# Fitting a minibinder to an HPt domain-containing protein

A lone phenylalanine stands out in the helical binding site of our target, an HPt domain-containing protein, among smaller hydrophobic side chains and scattered charges. All structures and binding outcomes here are computed, and none has been measured.

The target sequence: MAEASEPTLDGQYLRRLAEVCSPDAADSFADNYGALLRQRVDRIIRTIGVGDRGKAVDAALSLQTASAMAGALRMSHLCAKLEKALVAADLTAAAGTAREIDVHLPELQGALLGRPRLVCHASPDTTPS

The starting binder, 63 residues long: MDEFVKLFERFMRKSPRKSFVEKAKKLKEEYEEAEKEGEEAARKALAEMAALVSEYAGDDDDD

Predicted complex (target, then binder):
């Protein structure tokens, strides 16, 4: 039941970030997150492939945290699952989870590209004063 | 406690990179002081914490 509630991108997290920081900070965070996604996933795959478990755990932790803050809840869950497998030295499970992350990535990238911007770019009357 | 601060603290606690942990500790302390000062200071401090998380992967060292 809890597993069925893992959306690709839950917009409420970035909206909350906009509320507690600023709309610009939230948009910038999401832009940076999306721009580094491929690089972060590639690092996970590479570190698992060469057997560097410590670096793989670090890569999974890093992506997990950024994903949770962005509202990418499925990616965050997959990264948590990966970390658990790596800590347990279950390299078969770790490789399988890394593949799940790689397969999920295009869907997340698409969701980020199509997300509504939080900085207001409405019509010219945005400052009616 | 805000969920973003909880996520930041978990990352700080679990990170194996000492340089990141030192930066994160300073930002967390600044956030705690800013919270006492007011909402504007807290907003700025939280934005710095979020920025550190978003930039972490781009500063990856093999050491």
């Amino acid at each position: 039941m809890a597993e069925a509630s893992e959306p690709t991108l839950d917009g409420q997290y970035l909206r909350r970030l906009a509320e507690v920081c600023s709309p610009d900070a939230a948009d910038s965070f999401a832009d940076n997150y999306g721009a580094l996604l491929r690089q972060r996933v590639d690092r996970i795959i590479r570190t698992i492939g060469v057997g560097d478990r410590g670096k793989a755990v670090d890569a999974a932790l890093s992506l997990q945290t950024a994903s949770a803050m962005a509202g990418a809840l499925r990616m965050s869950h997959l990264c948590a699952k990966l970390e658990k497998a790596l800590v347990a030295a279950d390299l078969t499970a770790a490789a399988g989870t890394a593949r799940e992350i790689d397969v999920h990535l295009p869907e997340l990238q698409g969701a980020l590209l199509g997300r509504p911007r939080l900085v207001c770019h409405a019509s010219p009357d945005t400052t009616p004063s | 406690m805000d969920e973003f601060v909880k996520l930041f603290e978990r990352f700080m606690r679990k990170s194996p990179r000492k340089s990141f942990v030192e930066k994160a500790k300073k930002l967390k302390e600044e956030y705690e002081e800013a919270e006492k000062e007011g909402e504007e200071a807290a907003r700025k401090a939280l934005a710095e914490m979020a920025a550190l998380v978003s930039e972490y992967a781009g500063d990856d060292d093999d050491d």

That phenylalanine is the target's Phe29. The binder's third helix lies against it and reaches target Val20 and Cys21, while its first helix runs past target Met69 and Leu61. Each mutant is built on the running best and compared with it, beginning with the starting binder.

## E55N

Is the E55N mutant predicted to bind the target more strongly? Yes, and it becomes the running best. Binder Glu55, in the third helix, has no stable partner, whereas the shorter, neutral asparagine hydrogen-bonds to target Asn32. Target Arg40 also trades its contact with binder Ala57 for a hydrogen bond to the backbone of binder Tyr56. The new amide pairing plausibly steadies this end of the helix.

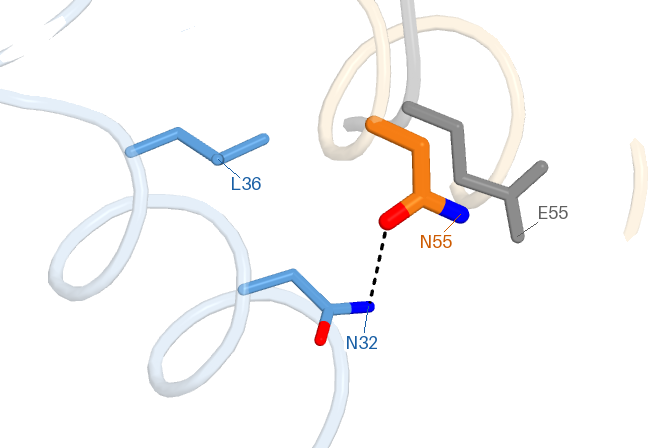
E55N beside target Asn32 and Leu36, with the old side chain gray, the new one orange and target residues blue. Here and below, any dashes link polar atoms that lie close in one sampled model; some don't hold up in repeat predictions, and the text doesn't count them.

## F11Q and S54A

Do F11Q and S54A sacrifice binding strength? No, predicted strength improves, and both are carried forward. In the binder's first helix, Gln11 keeps the phenylalanine's contacts with target Leu61 and Thr65, though not Ser62. In the third, Ala54 rests on target Phe29 as the serine did. Alanine favors helices and suits an aromatic neighbor, but the contacts do not show which substitution helps.

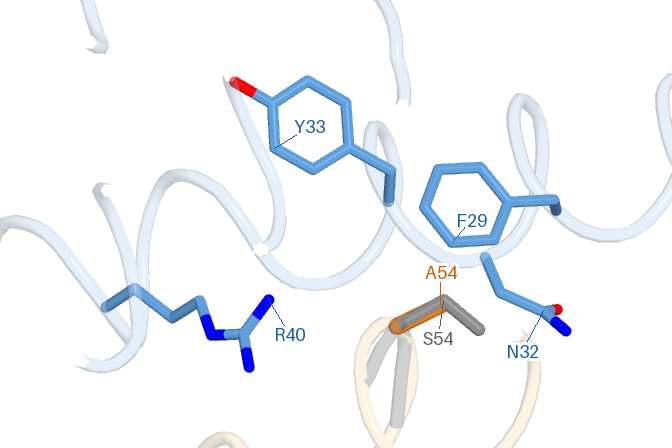
S54A with target Phe29, Asn32, Tyr33 and Arg40.

## F8N and L46W

Does binding rise after F8N and L46W? No, it is predicted to fall steeply, and we discard the pair. Binder Phe8 only grazes target Met69, while binder Leu46 sits against target Val20 and Cys21. The mutant cannot be placed reliably on the target, so we can only suspect that tryptophan crowds the interface or that asparagine weakens the first helix.

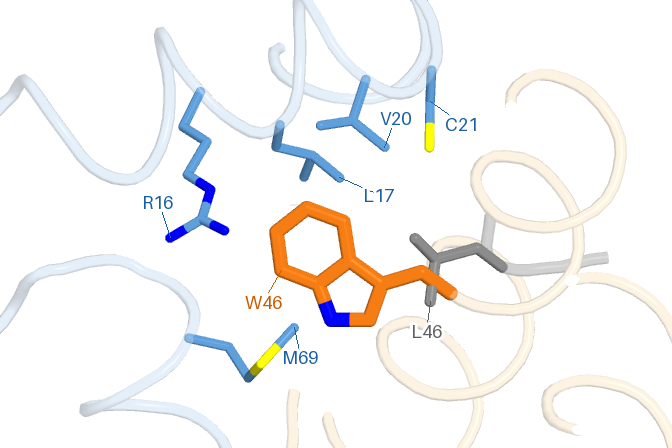
L46W with target Arg16, Leu17, Val20, Cys21 and Met69.

## R43V

Does the R43V mutant bind more tightly than the running best? No, far less tightly in the prediction, so the arginine stays. From the third helix, binder Arg43 lies against target Val20 and Cys21 and hydrogen-bonds to the backbone of target Glu19 and Cys21. Valine retains only the touch on Cys21. This position probably needs reach, and perhaps positive charge.

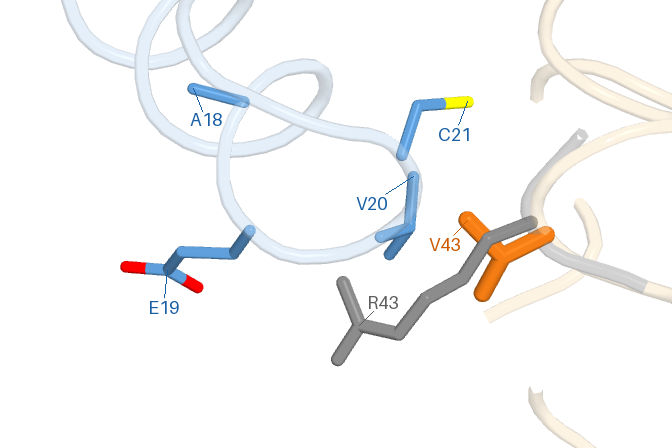
R43V with target Glu19, Val20 and Cys21.

## A50V

How does A50V affect the favorability of binding? The prediction is about the same, and the running best stands. Binder Ala50 touches target Phe29, and valine extends to target Leu17 and Met69 as well. Binder Glu3 also gains a salt bridge to target Arg16. The hydrophobic pocket seems to have room, but extra contacts bring no clear benefit.

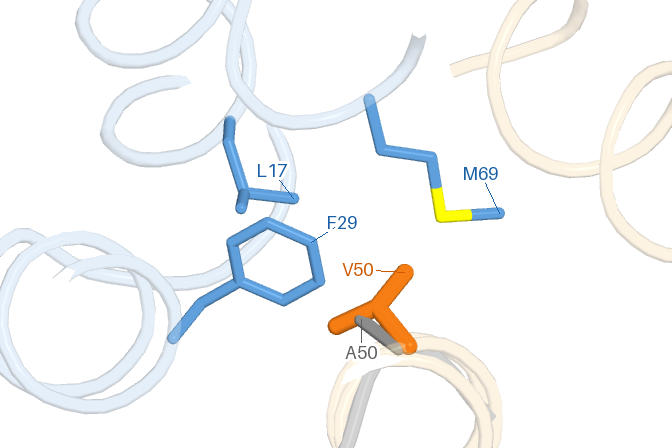
A50V among target Leu17, Phe29 and Met69.

## L46V

Is it true that L46V would impair recognition of the target? Yes, predicted recognition suffers, so leucine remains. Valine meets the same target residues, Val20 and Cys21, and polar contacts even appear elsewhere, so the contacts do not explain the loss. A shorter, beta-branched side chain may fit less snugly or suit the binder's helix less well.

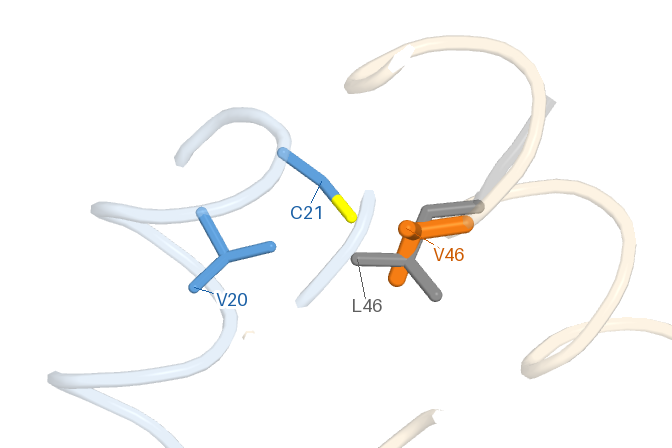
L46V against target Val20 and Cys21.

## Q11K and S15D

Is the mutant with Q11K and S15D predicted to bind more strongly? No, much more weakly, and neither is kept. Binder Gln11 lies on target Leu61 and Thr65, and binder Ser15, in the following loop, skims target Asp58 and Leu61. No dependable arrangement emerges for the mutant. Aspartate might repel Asp58, or lysine might dislike its uncharged surroundings.

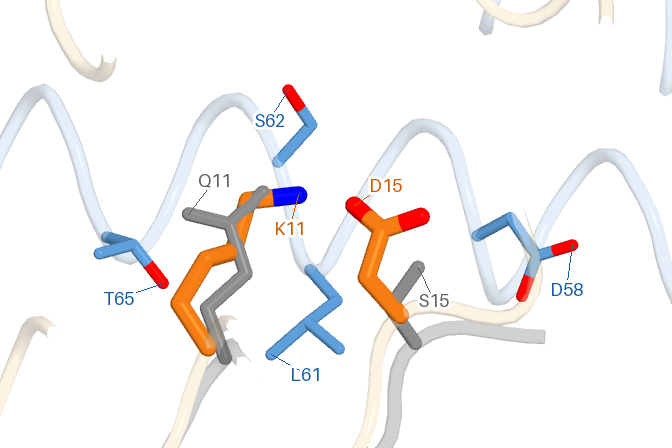
Q11K and S15D near target Asp58, Leu61, Ser62 and Thr65.

## L7N and A47L

Do L7N and A47L cost binding strength? Yes, the predicted cost is large, and both are dropped. Binder Leu7 covers target Ala68 and Met69, whereas asparagine merely brushes target Thr65. Binder Leu47 touches target Cys21, as alanine did. Although binder Gln11 gains a hydrogen bond to Thr65, binder Phe4 loses target Arg16, Leu17 and Val20. The first helix seems to lose its hydrophobic hold, though either substitution could contribute.

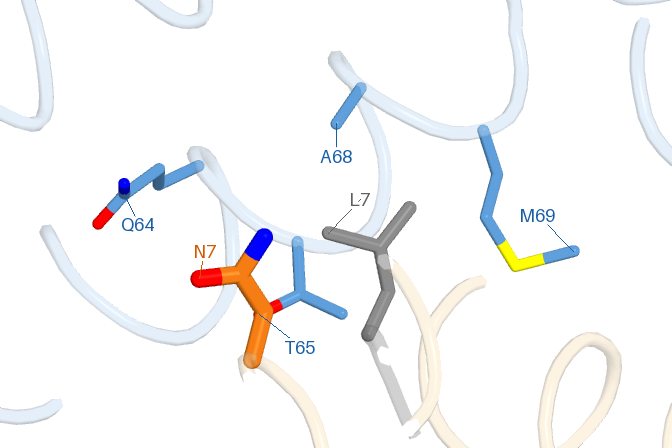
L7N with target Gln64, Thr65, Ala68 and Met69.

## R17L and N55D

Does binding rise after R17L and N55D? No, computed binding drops sharply, and the running best is unchanged. Binder Arg17, in the loop, forms a salt bridge with target Asp58 but lies near the like charge of target Arg43. Leucine touches Asp58 without either charge interaction. Binder Asp55 gives up the asparagine's contact with target Asn32 and hardly reaches target Leu36. That fits a preference for an amide at 55, without isolating it.

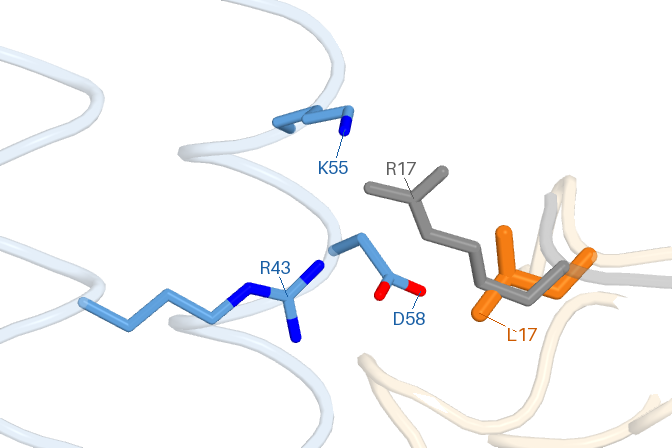
R17L near target Arg43, Lys55 and Asp58.

## F8A

Does the F8A mutant bind more tightly than the running best? No, it is modelled as far weaker, so phenylalanine stays. Binder Phe8 scarcely meets target Met69, and alanine has similarly faint contact with Met69 and Thr65. Direct contacts explain little here. The ring may instead support the binder's own core and hold its first helix in place.

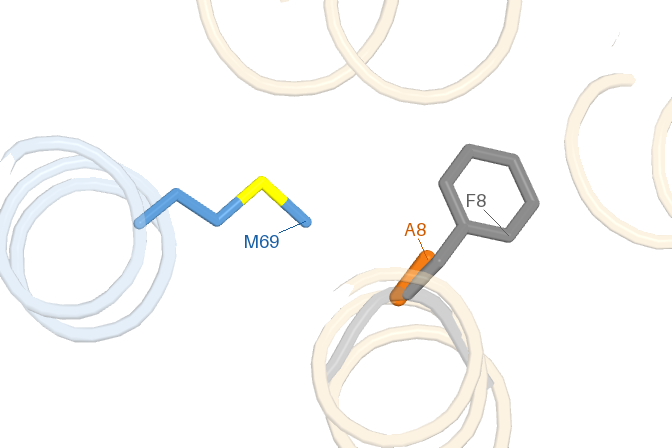
F8A near target Met69.

## S15I and N55E

What do S15I and N55E do to the favorability of binding? It goes far down in the prediction, and we keep neither. The mutant has no trustworthy bound structure to inspect. Isoleucine adds bulk where binder Ser15 skims target Asp58 and Leu61, and glutamate undoes the earlier substitution that engaged target Asn32. Both are plausible liabilities.

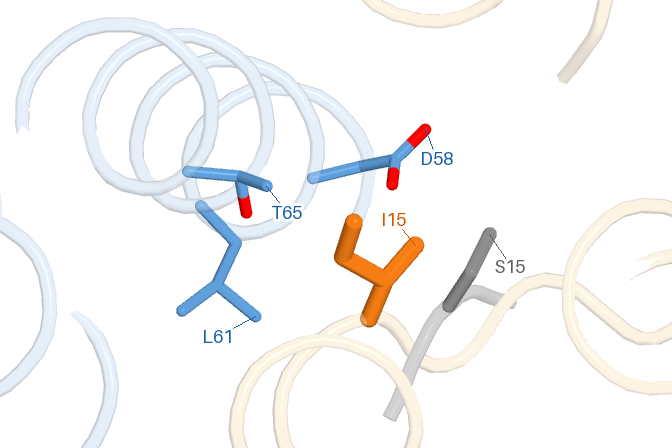
S15I with target Asp58, Leu61 and Thr65.

## F4L and A57L

Would F4L and A57L impair recognition? Yes, predicted recognition declines, and the pair is set aside. Binder Phe4 spans target Arg16, Leu17, Val20 and Met69, while leucine reaches only Leu17 and Met69. In the binder's tail, Leu57 keeps the alanine's contact with target Arg40 but exchanges Leu36 for Gln39. The broad ring probably covers its patch better, although the tail change may also matter.

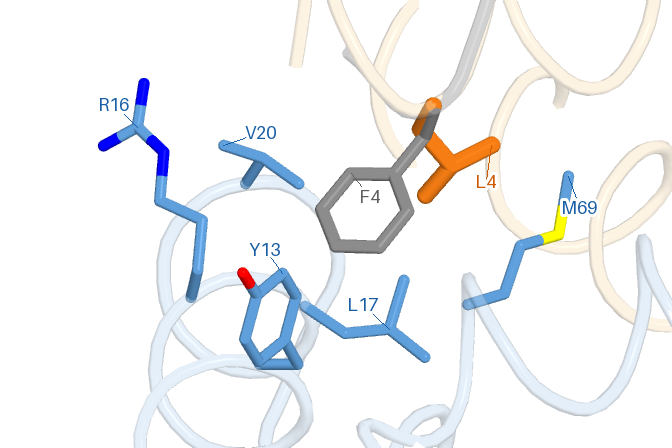
F4L with target Tyr13, Arg16, Leu17, Val20 and Met69.

## R17E and R43K

Is the mutant with R17E and R43K predicted to bind more strongly? Yes, and it becomes the running best. Binder Glu17 forms a salt bridge with target Lys55 and removes the like-charge pairing with target Arg43, though it now has one with target Asp58. Binder Lys43 still lies along target Val20 and Cys21, without arginine's backbone hydrogen bonds, so those appear dispensable here. Binder Ser15 gains a hydrogen bond to Asp58, and binder Val53 gains contact with target Phe29. Neither substitution can take the credit alone.

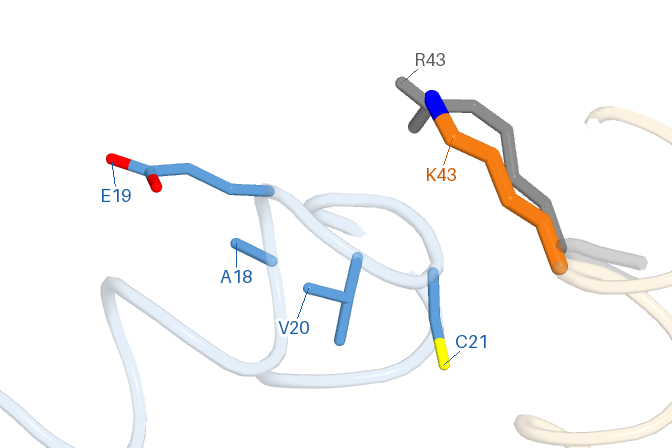
R43K with target Glu19, Val20 and Cys21.

## P16L and A54S

Do P16L and A54S sacrifice binding strength? Yes, heavily in the prediction, so neither survives. Binder Pro16 rests on target Asp58, while leucine shifts to target Gly54. Binder Ser54 still touches target Phe29 but lacks the alanine's backbone hydrogen bond to target Arg40. Binder Tyr56 also lets go of Asp58, and binder Glu17 no longer rests on target Lys55. Proline's rigidity may organize this region, though the serine could share the blame.

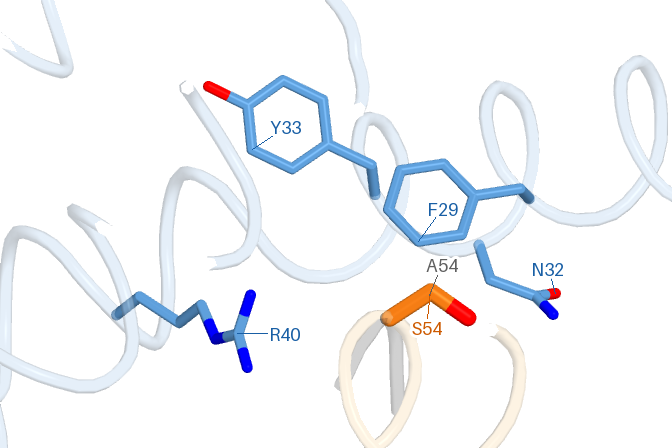
A54S with target Phe29, Asn32, Tyr33 and Arg40.

## L7K and L46R

Does binding rise after L7K and L46R? No, it is expected to fall a long way, and both leucines stay. Binder Lys7 still lies on target Ala68 and Met69. Binder Arg46 hydrogen-bonds to the backbone of target Val20 but loses Cys21, and binder Phe4 slips off target Arg16 and Val20. Putting charges against these nonpolar patches likely costs more than the hydrogen bond repays.

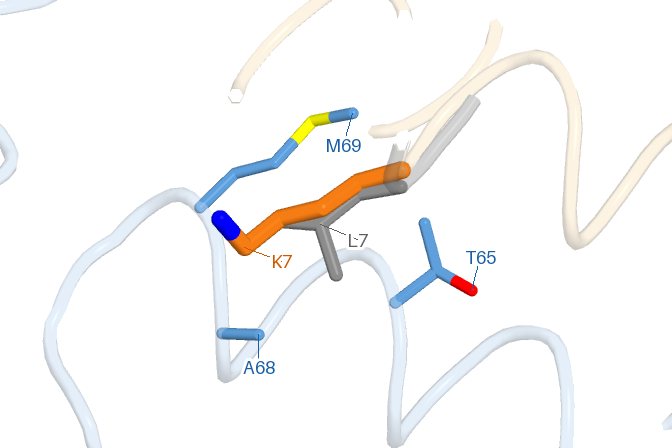
L7K with target Thr65, Ala68 and Met69.

## A54G and Y56W

Does the mutant with A54G and Y56W bind more tightly than the running best? No, less tightly in the prediction, and it is not adopted. Binder Gly54 only brushes target Phe29, where alanine sat firmly, and binder Val53 loses that ring too. Binder Trp56 keeps the backbone hydrogen bond to target Arg40, but loses tyrosine's hydrogen bond to target Asp58 and its contact with Ser62. The missing methyl and hydroxyl groups could each matter.

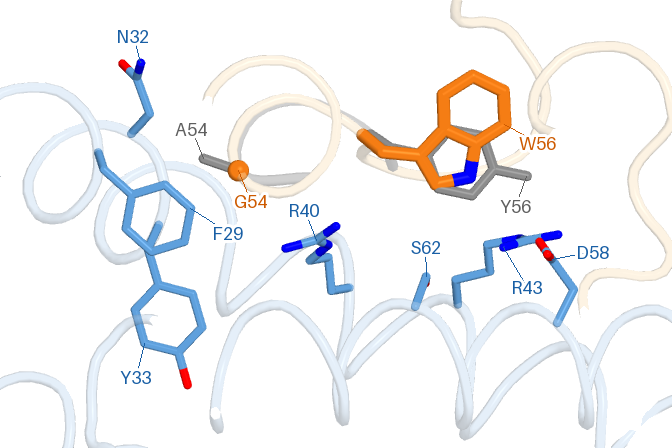
A54G and Y56W with target Phe29, Arg40, Asp58 and Ser62.

## What this target wants

The best design overall carries F11Q, R17E, R43K, S54A and E55N, and is predicted to bind far better than the starting binder.

Its sequence: MDEFVKLFERQMRKSPEKSFVEKAKKLKEEYEEAEKEGEEAAKKALAEMAALVANYAGDDDDD

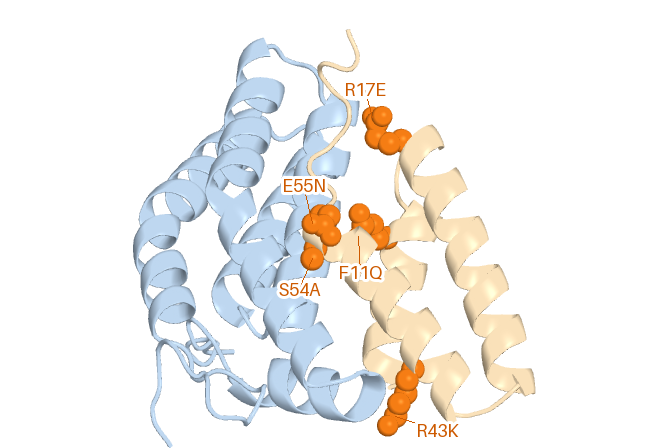
The final complex, with the target pale blue, the binder pale orange and side chains that differ from the start as orange spheres.

The predictions favor a hydrophobic center. Binder Phe4, Leu7 and Leu46 cover the target surface from Leu17, Val20 and Cys21 to Ala68 and Met69, with Phe8 probably supporting the fold. Target Phe29 takes small nonpolar side chains: binder Val53, Ala54, and alanine or valine at 50. Binder position 43 appears to want a long, positive side chain along target Val20 and Cys21.

Around that center, they favor matched polar partners: binder Asn55 for target Asn32, Gln11 for target Thr65, Glu17 for target Lys55, and Ser15 and Tyr56 for target Asp58, with binder Pro16 alongside. They argue against shrinking binder positions 8, 43 or 46 and, less firmly because the substitutions came in pairs, against polar residues at 7, bulk or charge at 15 and 46, and acids at 55.